Student: The target is bacterial 6-carboxy-5,6,7,8-tetrahydropterin synthase: MAYRISKEFHFSASHRLDGLPQEHPCGRLHGHNYVVELELSAAADGLDGVGFVRDYGDLAPFRRWLDEEVDHRHLNDLLADRNPSAENLARWLYERWLPRFPELSSVRVSETAKTWAEYRP

The starting binder is this nanobody, numbered straight along its chain: QVQLQESGGGLVQAGGSLRLSCATSTHISSLEQVAWFRQAPGKEREFVAVLYIVSSLTDYANSVKNRFTISRDNAKNTVYLQMNSLKPEDTAVYYCAANLEFTVRPTPSTFDNWGQGTQVTVSS

Here is the predicted structure of the unmutated complex.
Amino acid sequence: MAYRISKEFHFSASHRLDGLPQEHPCGRLHGHNYVVELELSAAADGLDGVGFVRDYGDLAPFRRWLDEEVDHRHLNDLLADRNPSAENLARWLYERWLPRFPELSSVRVSETAKTWAEYRP
Amino acid sequence: QVQLQESGGGLVQAGGSLRLSCATSTHISSLEQVAWFRQAPGKEREFVAVLYIVSSLTDYANSVKNRFTISRDNAKNTVYLQMNSLKPEDTAVYYCAANLEFTVRPTPSTFDNWGQGTQVTVSS
Repeated sequence: MAYRISKEFHFSASHRLDGLPQEHPCGRLHGHNYVVELELSAAADGLDGVGFVRDYGDLAPFRRWLDEEVDHRHLNDLLADRNPSAENLARWLYERWLPRFPELSSVRVSETAKTWAEYRP
Repeated sequence: QVQLQESGGGLVQAGGSLRLSCATSTHISSLEQVAWFRQAPGKEREFVAVLYIVSSLTDYANSVKNRFTISRDNAKNTVYLQMNSLKPEDTAVYYCAANLEFTVRPTPSTFDNWGQGTQVTVSS
């Protein structure tokens, strides 16, 4: 792909990771301030008539969904079939939002300012 | 609000085919998703197929995969469900549903706009 654009989104949510030792901090219910980065890509001839991969404003459905369905919620309810680790959340978001953003090339998730998980199929 | 009207239901023998139509009151391009659901007597409404308008991607319930095809005709503001190799188990009222805003899961609770349904009966 010749072009990439990205946008960061923020939300707060709780989660619990099952299968960890009882004393492990992530094994208990706790919260994070998440950052999610959507990356959209295009080939060299894949820009639209204005010269965009996709207008950043067109990502509004994702922001609204985060605000309405994810922010201040419990991620275990959202990802009922897997532990809501940053890695699993990145892949889950990619798979669920690809039908809306066909240019989506990766999703990155951060639970802290210094660590990131990326799903790039 | 989007108004939806299903048609094309009826009685058909097992192994036969039917095409259902869902006429929409607005341009298909203004929708985010159009889906078909079905409800057999005594059962809950279940997902059959979805068309994602922006990407043109489709998805199907496992029980109908490779037998049913969802499609659209933008000029007629109509979404279709082509049902081939019909089985008695496909007997149900079929509902068209649509959303103006994208949802991550095509379940009955995530769709706000519904048709009245059309009966499909598959005899053995």

Tutor: Every structure and change in binding described here is predicted, not measured.

Student: Compare the E32W variant with the starting design: which binds more tightly?

Tutor: The starting design, by a wide predicted margin. In the binder's CDR1, E32 lies against the target's R100 and forms a salt bridge with it. Tryptophan removes the negative charge and adds bulk, and the variant has no reliable placement on the target.

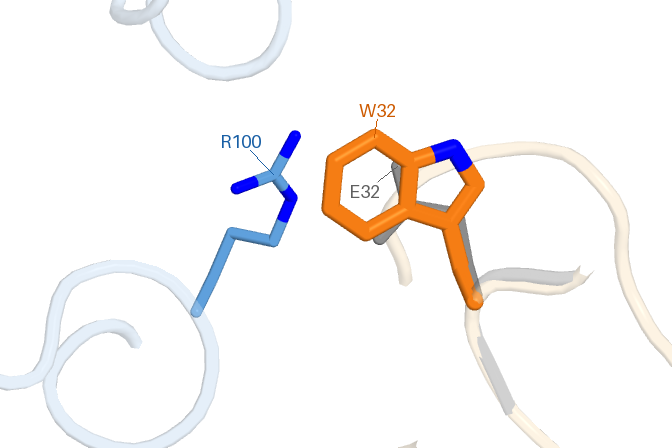
E32W laid onto the earlier design's pose, with the old side chain gray, the new one orange and target R100 blue. The close-ups each come from a single predicted structure, whose polar contacts are dashed; some don't hold up in repeat predictions, and the text doesn't count them.

Student: Can the P106L variant out-bind the running best?

Tutor: Yes, it is predicted to, and it becomes the running best. Neither side chain at this CDR3 position steadily touches the target. Next door, the binder's R105 loses a hydrogen bond to the backbone of target L78, but also escapes the like charge of target R96. Replacing proline may let the loop settle differently.

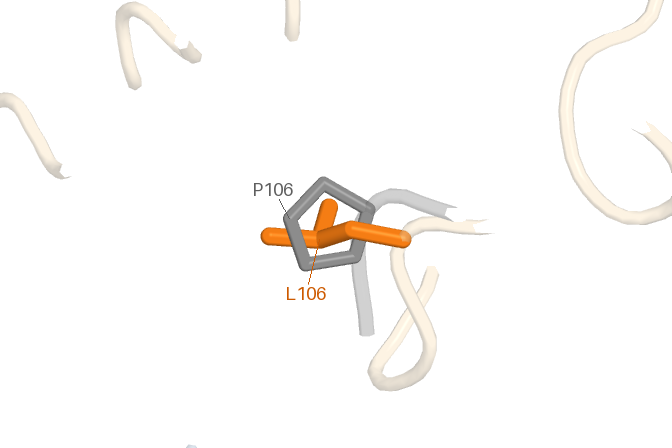
P106L, with no target residue close enough to draw.

Student: Would you keep the V104P variant or drop it?

Tutor: Keep it; predicted binding improves, so it carries forward. Valine in CDR3 rests against the target's W65, W92, R96 and W97. Proline holds on to the tryptophans, and the binder's R105 now reaches target W92. The compact proline ring plausibly suits these aromatic faces while steadying the loop.

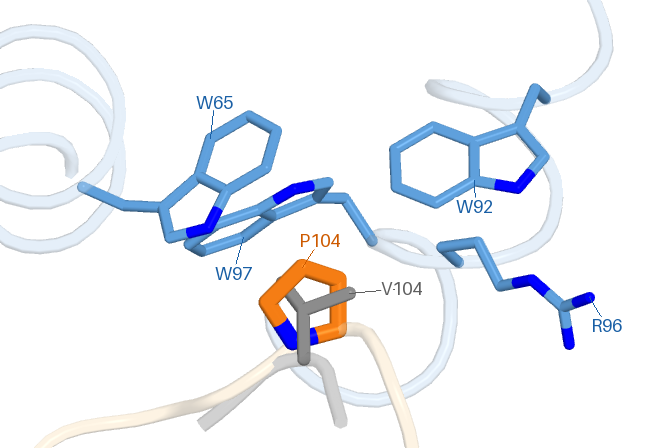
V104P among target W65, W92, R96 and W97.

Student: Suppose someone swaps in V54Q+L100D+R105N. Is that an upgrade?

Tutor: No, a large predicted downgrade. Position 54 in CDR2 loses target R100. In CDR3, D100 makes no steady contact, like the leucine before it, while N105 only grazes target W65, L78, W92 and R96. The salt bridge from binder E101 to target R64 also goes, as does some packing by the binder's E32 and S55. This variant alone cannot apportion the blame.

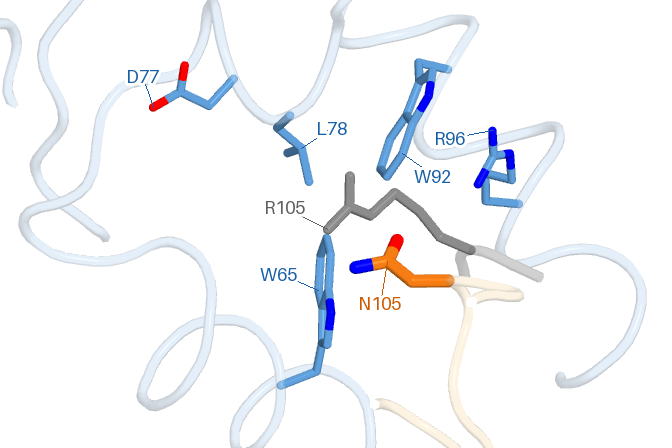
R105N from the combined variant, with target W65, D77, L78, W92 and R96.

Student: Is R105N alone a gain-of-affinity swap?

Tutor: No, it reduces predicted affinity. Arginine lies against the target's W92, where a long, positive side chain can favor an aromatic ring. The shorter asparagine just brushes target L78 and W92, and binder S55 leaves target P102. Lost reach may be the cost in this design.

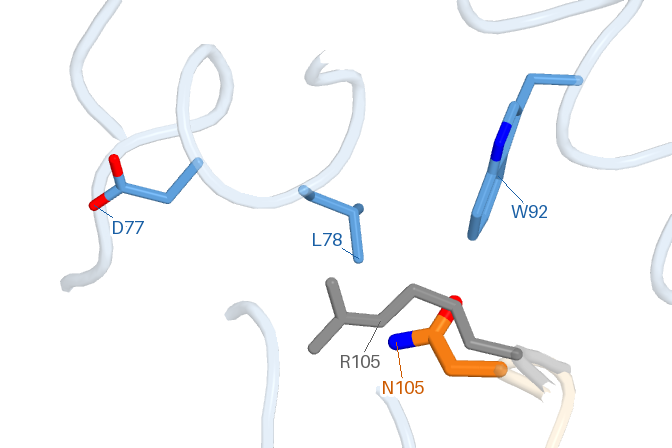
R105N near target D77, L78 and W92.

Student: Which binds more tightly, the V54Q variant or the running best?

Tutor: Neither; they look equivalent in the predictions, so valine stays. Both side chains rest on the target's R100. That suggests the larger loss with V54Q+L100D+R105N involves L100D or the swaps acting together.

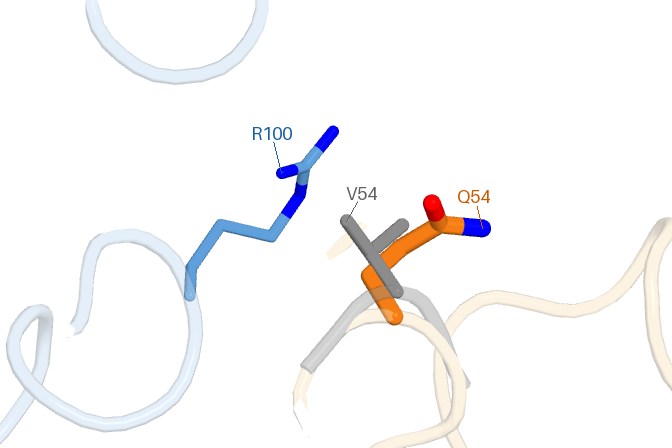
V54Q beside target R100.

Student: Can the P104I variant out-bind the running best?

Tutor: No, it is predicted to fall far short. Isoleucine touches the same target tryptophans as proline, plus target R96, but binder R105 comes off target W92. Being hydrophobic is apparently not enough; proline may shape the loop in a way this branched side chain cannot.

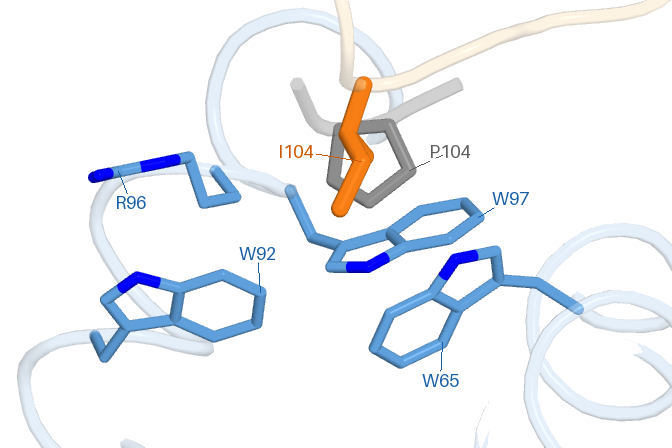
P104I among target W65, W92, R96 and W97.

Student: Would you keep or drop V54Q+S56G+R105N?

Tutor: Drop it; predicted binding suffers. The binder's N105 touches target W92 and hydrogen-bonds to target R96, but its neighbor P104 loses that tryptophan. In CDR2, position 54 loses target R100, and position 56 has no steady contact before or after. The new hydrogen bond seems not to repay the lost packing.

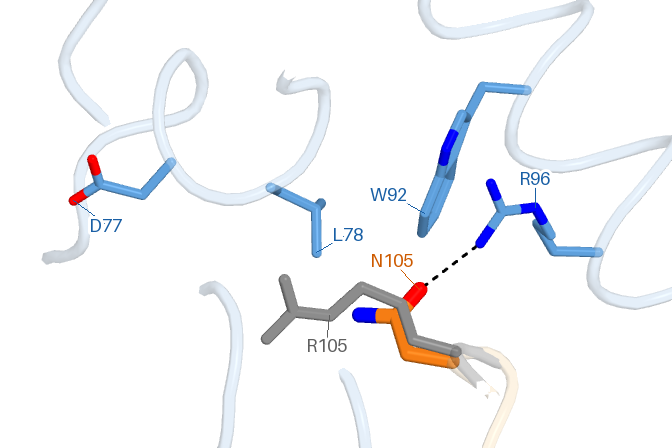
R105N from the combined variant, with target D77, L78, W92 and R96.

Student: Suppose the swaps are E32K+L57V+F102Q. Would that be an upgrade?

Tutor: No, a steep predicted downgrade, with no dependable bound arrangement. In the running best, binder E32 pairs with target R100, L57 in CDR2 touches target P99, and F102 in CDR3 lies against target W97 and R100. Lysine could repel that arginine, valine shortens the reach and glutamine removes an aromatic face, though their effects cannot be separated.

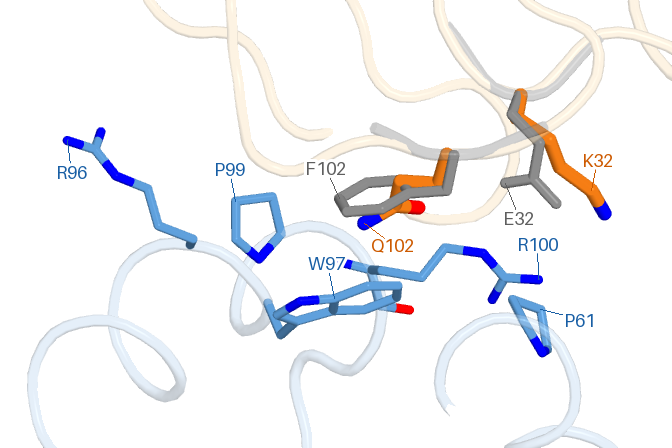
F102Q and E32K laid onto the earlier design's pose, with target P61, R96, W97, P99 and R100.

Student: Does R105W bring a gain in affinity?

Tutor: No, computed affinity drops. Tryptophan keeps arginine's contact with target W92 and adds target W65, E69 and L78. These contacts don't explain the loss, but they show that touching more of the target need not help.

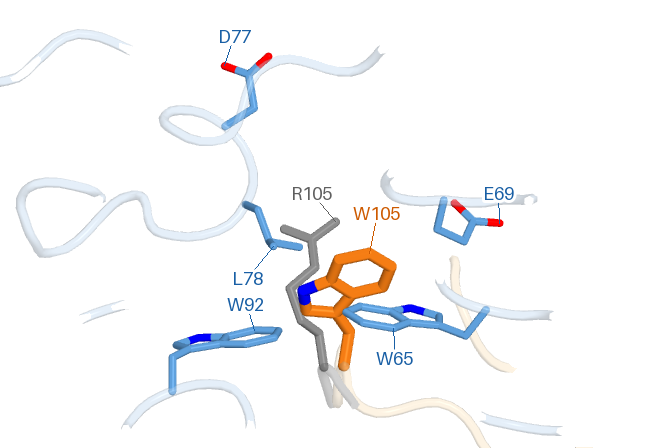
R105W with target W65, E69, D77, L78 and W92.

Student: Compare E32S with the running best: which binds more tightly?

Tutor: The running best does, in the predictions. Serine gives up both the packing and the salt bridge with target R100, and binder V54 loses that arginine too. Since a small and a bulky neutral replacement both do worse, glutamate's charge and reach probably matter.

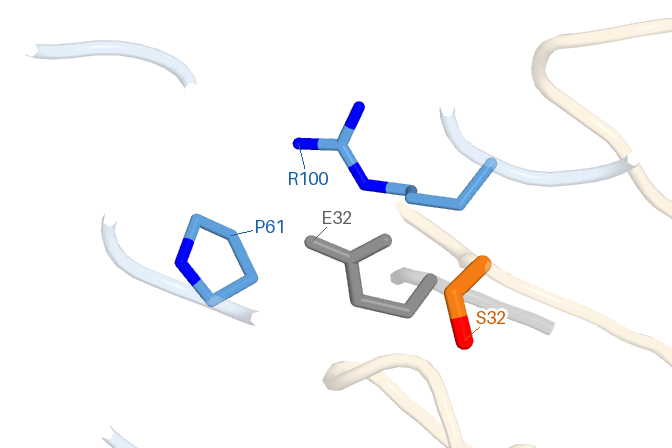
E32S near target P61 and R100.

Student: Can the Y52N variant out-bind the running best?

Tutor: No, its predicted binding is far weaker. Y52 in the binder's CDR2 sits against the target's P99, an often favorable pairing of aromatic ring and proline. Asparagine offers no comparable surface, which may be why no trustworthy complex emerges.

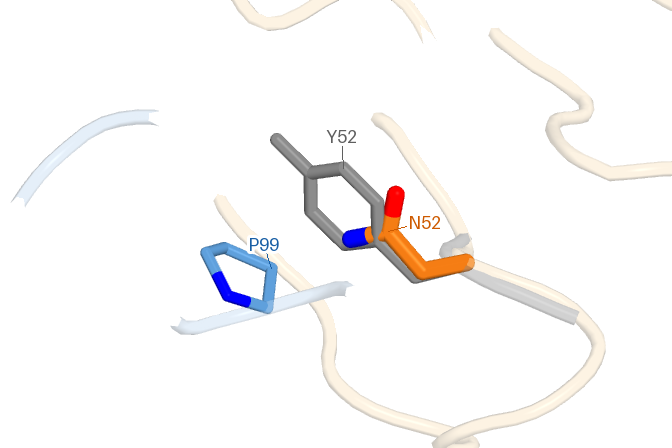
Y52N laid onto the earlier design's pose, beside target P99.

Student: Would you keep V54Q+S56G+F111M or drop it?

Tutor: Keep it; modelled binding improves, making it the running best. The binder's Q54 rests on target R100 as valine does, while position 56 in CDR2 and position 111 in CDR3 have no steady contact either way. The contacts leave the gain unexplained. V54Q alone is a tie, so an indirect effect involving the other swaps is plausible.

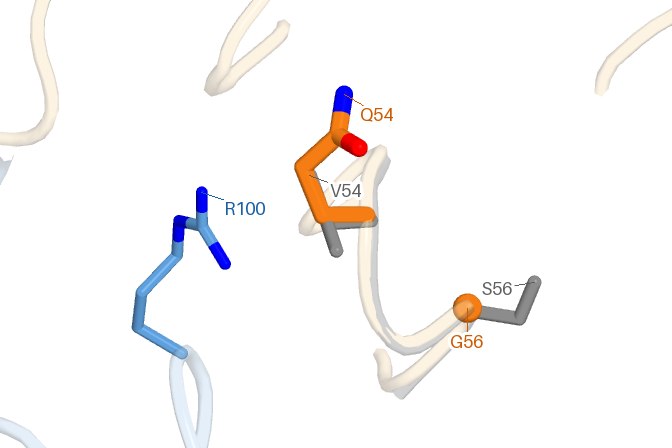
V54Q and S56G with target R100.

Student: Suppose someone swaps in P104M. Is that an upgrade?

Tutor: No, a large downgrade is predicted. Proline now touches target W65, W92, R96 and W97, and methionine loses W92. Binder R105 loses it too, and binder E101 no longer pairs with target R64. New CDR2 contacts, including a hydrogen bond from binder Q54 to target R54, don't compensate. A flexible residue may let CDR3 slip.

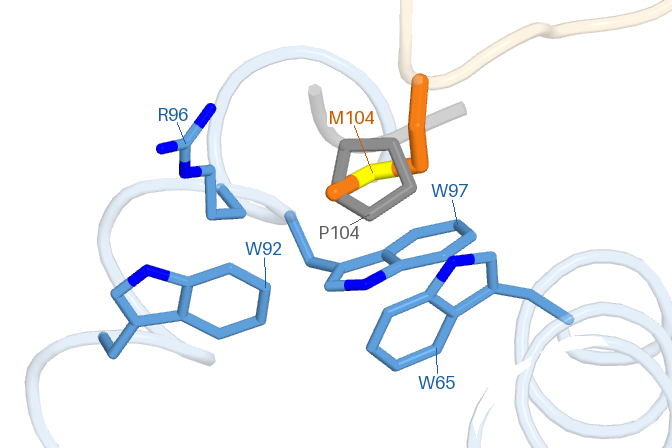
P104M among target W65, W92, R96 and W97.

Student: Is Y52T a gain-of-affinity swap?

Tutor: No, it sharply reduces predicted affinity. Threonine still touches target P99, but binder Q54 trades packing on target R100 for a hydrogen bond, and binder E101 comes near the like charge of target E68. Together with Y52N, this suggests that a small polar side chain cannot stand in for tyrosine's broad ring.

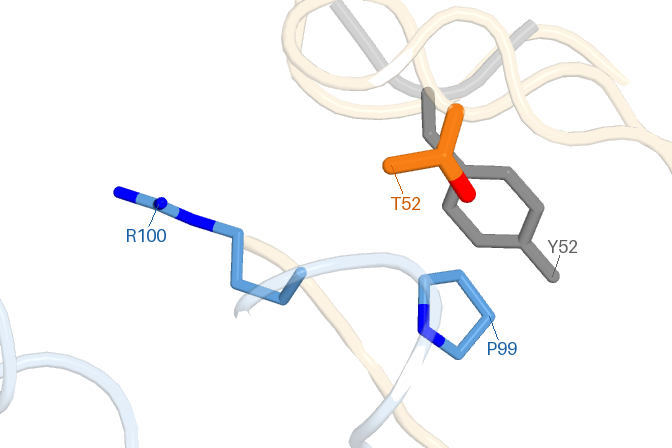
Y52T with target P99 and R100.

Student: Between Y52G+P104N+R105F and the running best, which binds more tightly?

Tutor: The running best is expected to, by far. The variant finds no convincing position on the target. It removes the ring facing target P99, the proline among the target's tryptophans and the arginine on target W92, and any of these could contribute.

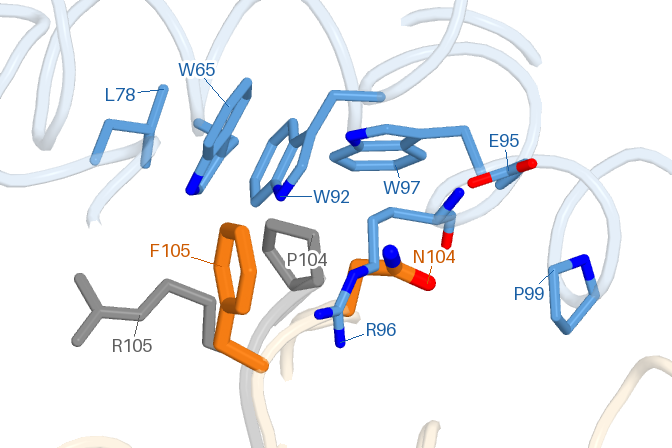
P104N and R105F laid onto the earlier design's pose, with target W65, L78, W92, E95, R96, W97 and P99.

Student: Can R105N, made on the present running best, out-bind it?

Tutor: No, it ties in the predictions, so arginine stays. Asparagine exchanges packing on target W92 for a hydrogen bond to target R96. The same swap hurts earlier, so its cost seems to depend on the surrounding design. This variant also differs from the unsuccessful V54Q+S56G+R105N only by F111M, which hints that the methionine helps.

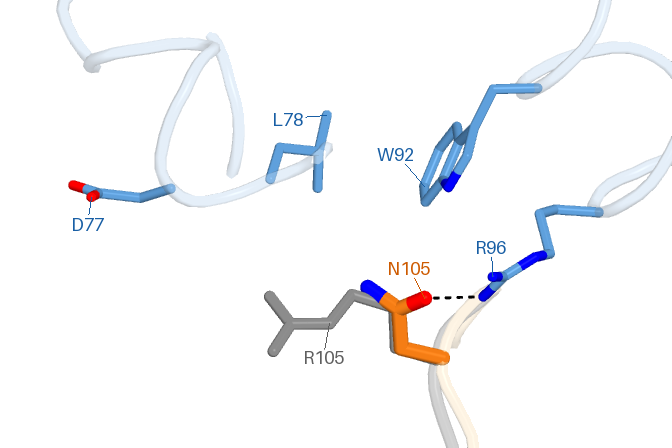
R105N with target D77, L78, W92 and R96.

Student: Would you keep or drop Q54V+G56S+P104V?

Tutor: Drop it; predicted binding suffers badly. The restored residues keep the same partners: target R100 for position 54, none for 56, and target W65, W92, R96 and W97 for 104. Yet binder E101 loses its salt bridge to target R64, and binder R105 leaves target W92. That echoes P104M and points toward the missing proline, though the CDR2 swaps may contribute.

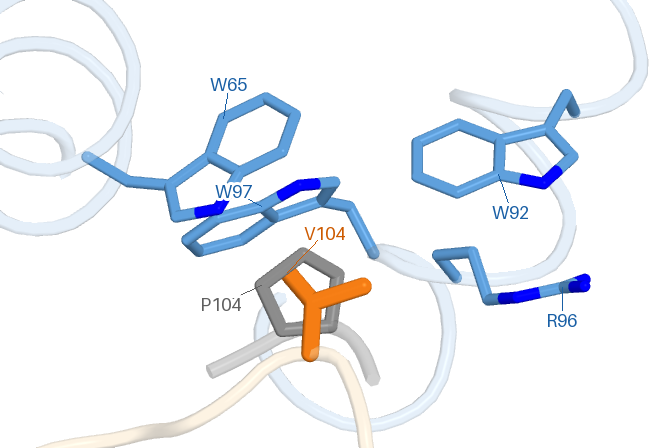
P104V from the combined variant, among target W65, W92, R96 and W97.

Student: Which design comes out best overall?

Tutor: The one carrying V54Q+S56G+V104P+P106L+F111M. It is predicted to bind far better than the start, with a confidently modelled interface: QVQLQESGGGLVQAGGSLRLSCATSTHISSLEQVAWFRQAPGKEREFVAVLYIQSGLTDYANSVKNRFTISRDNAKNTVYLQMNSLKPEDTAVYYCAANLEFTPRLTPSTMDNWGQGTQVTVSS

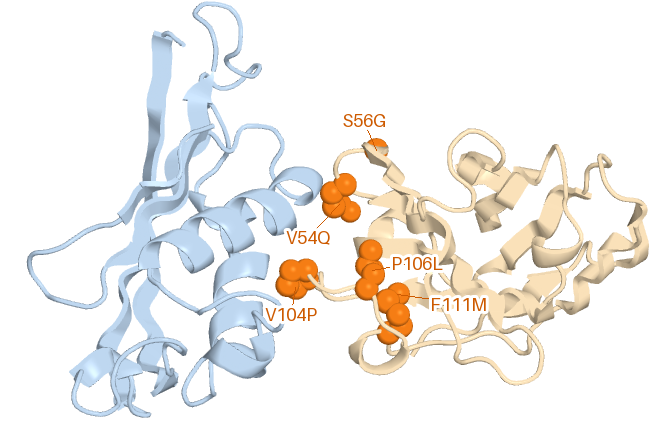
The whole final complex, with the target pale blue, the binder pale orange and side chains that differ from the start as orange spheres.

Student: What does this target want from a binder?

Tutor: The predictions favor proline at binder position 104, set against the target's helical patch of W65, W92, R96 and W97. Around target R100, they favor an acidic side chain at binder position 32, accompanied by the aromatic F102 and glutamine or valine at 54. At target P99, they favor the broad ring of binder Y52, with binder L57 alongside and S55 hydrogen-bonding to the target backbone.

The binder's E101 pairs with target R64, and its R105 lies on target W92, where asparagine matches it in only one setting. Positions without steady contact count too, as leucine at 106 shows.

The predictions argue against losing the charge at binder position 32, shrinking 52, putting tryptophan at 105, or trading the proline at 104 for valine, isoleucine or methionine, even when new contacts appear.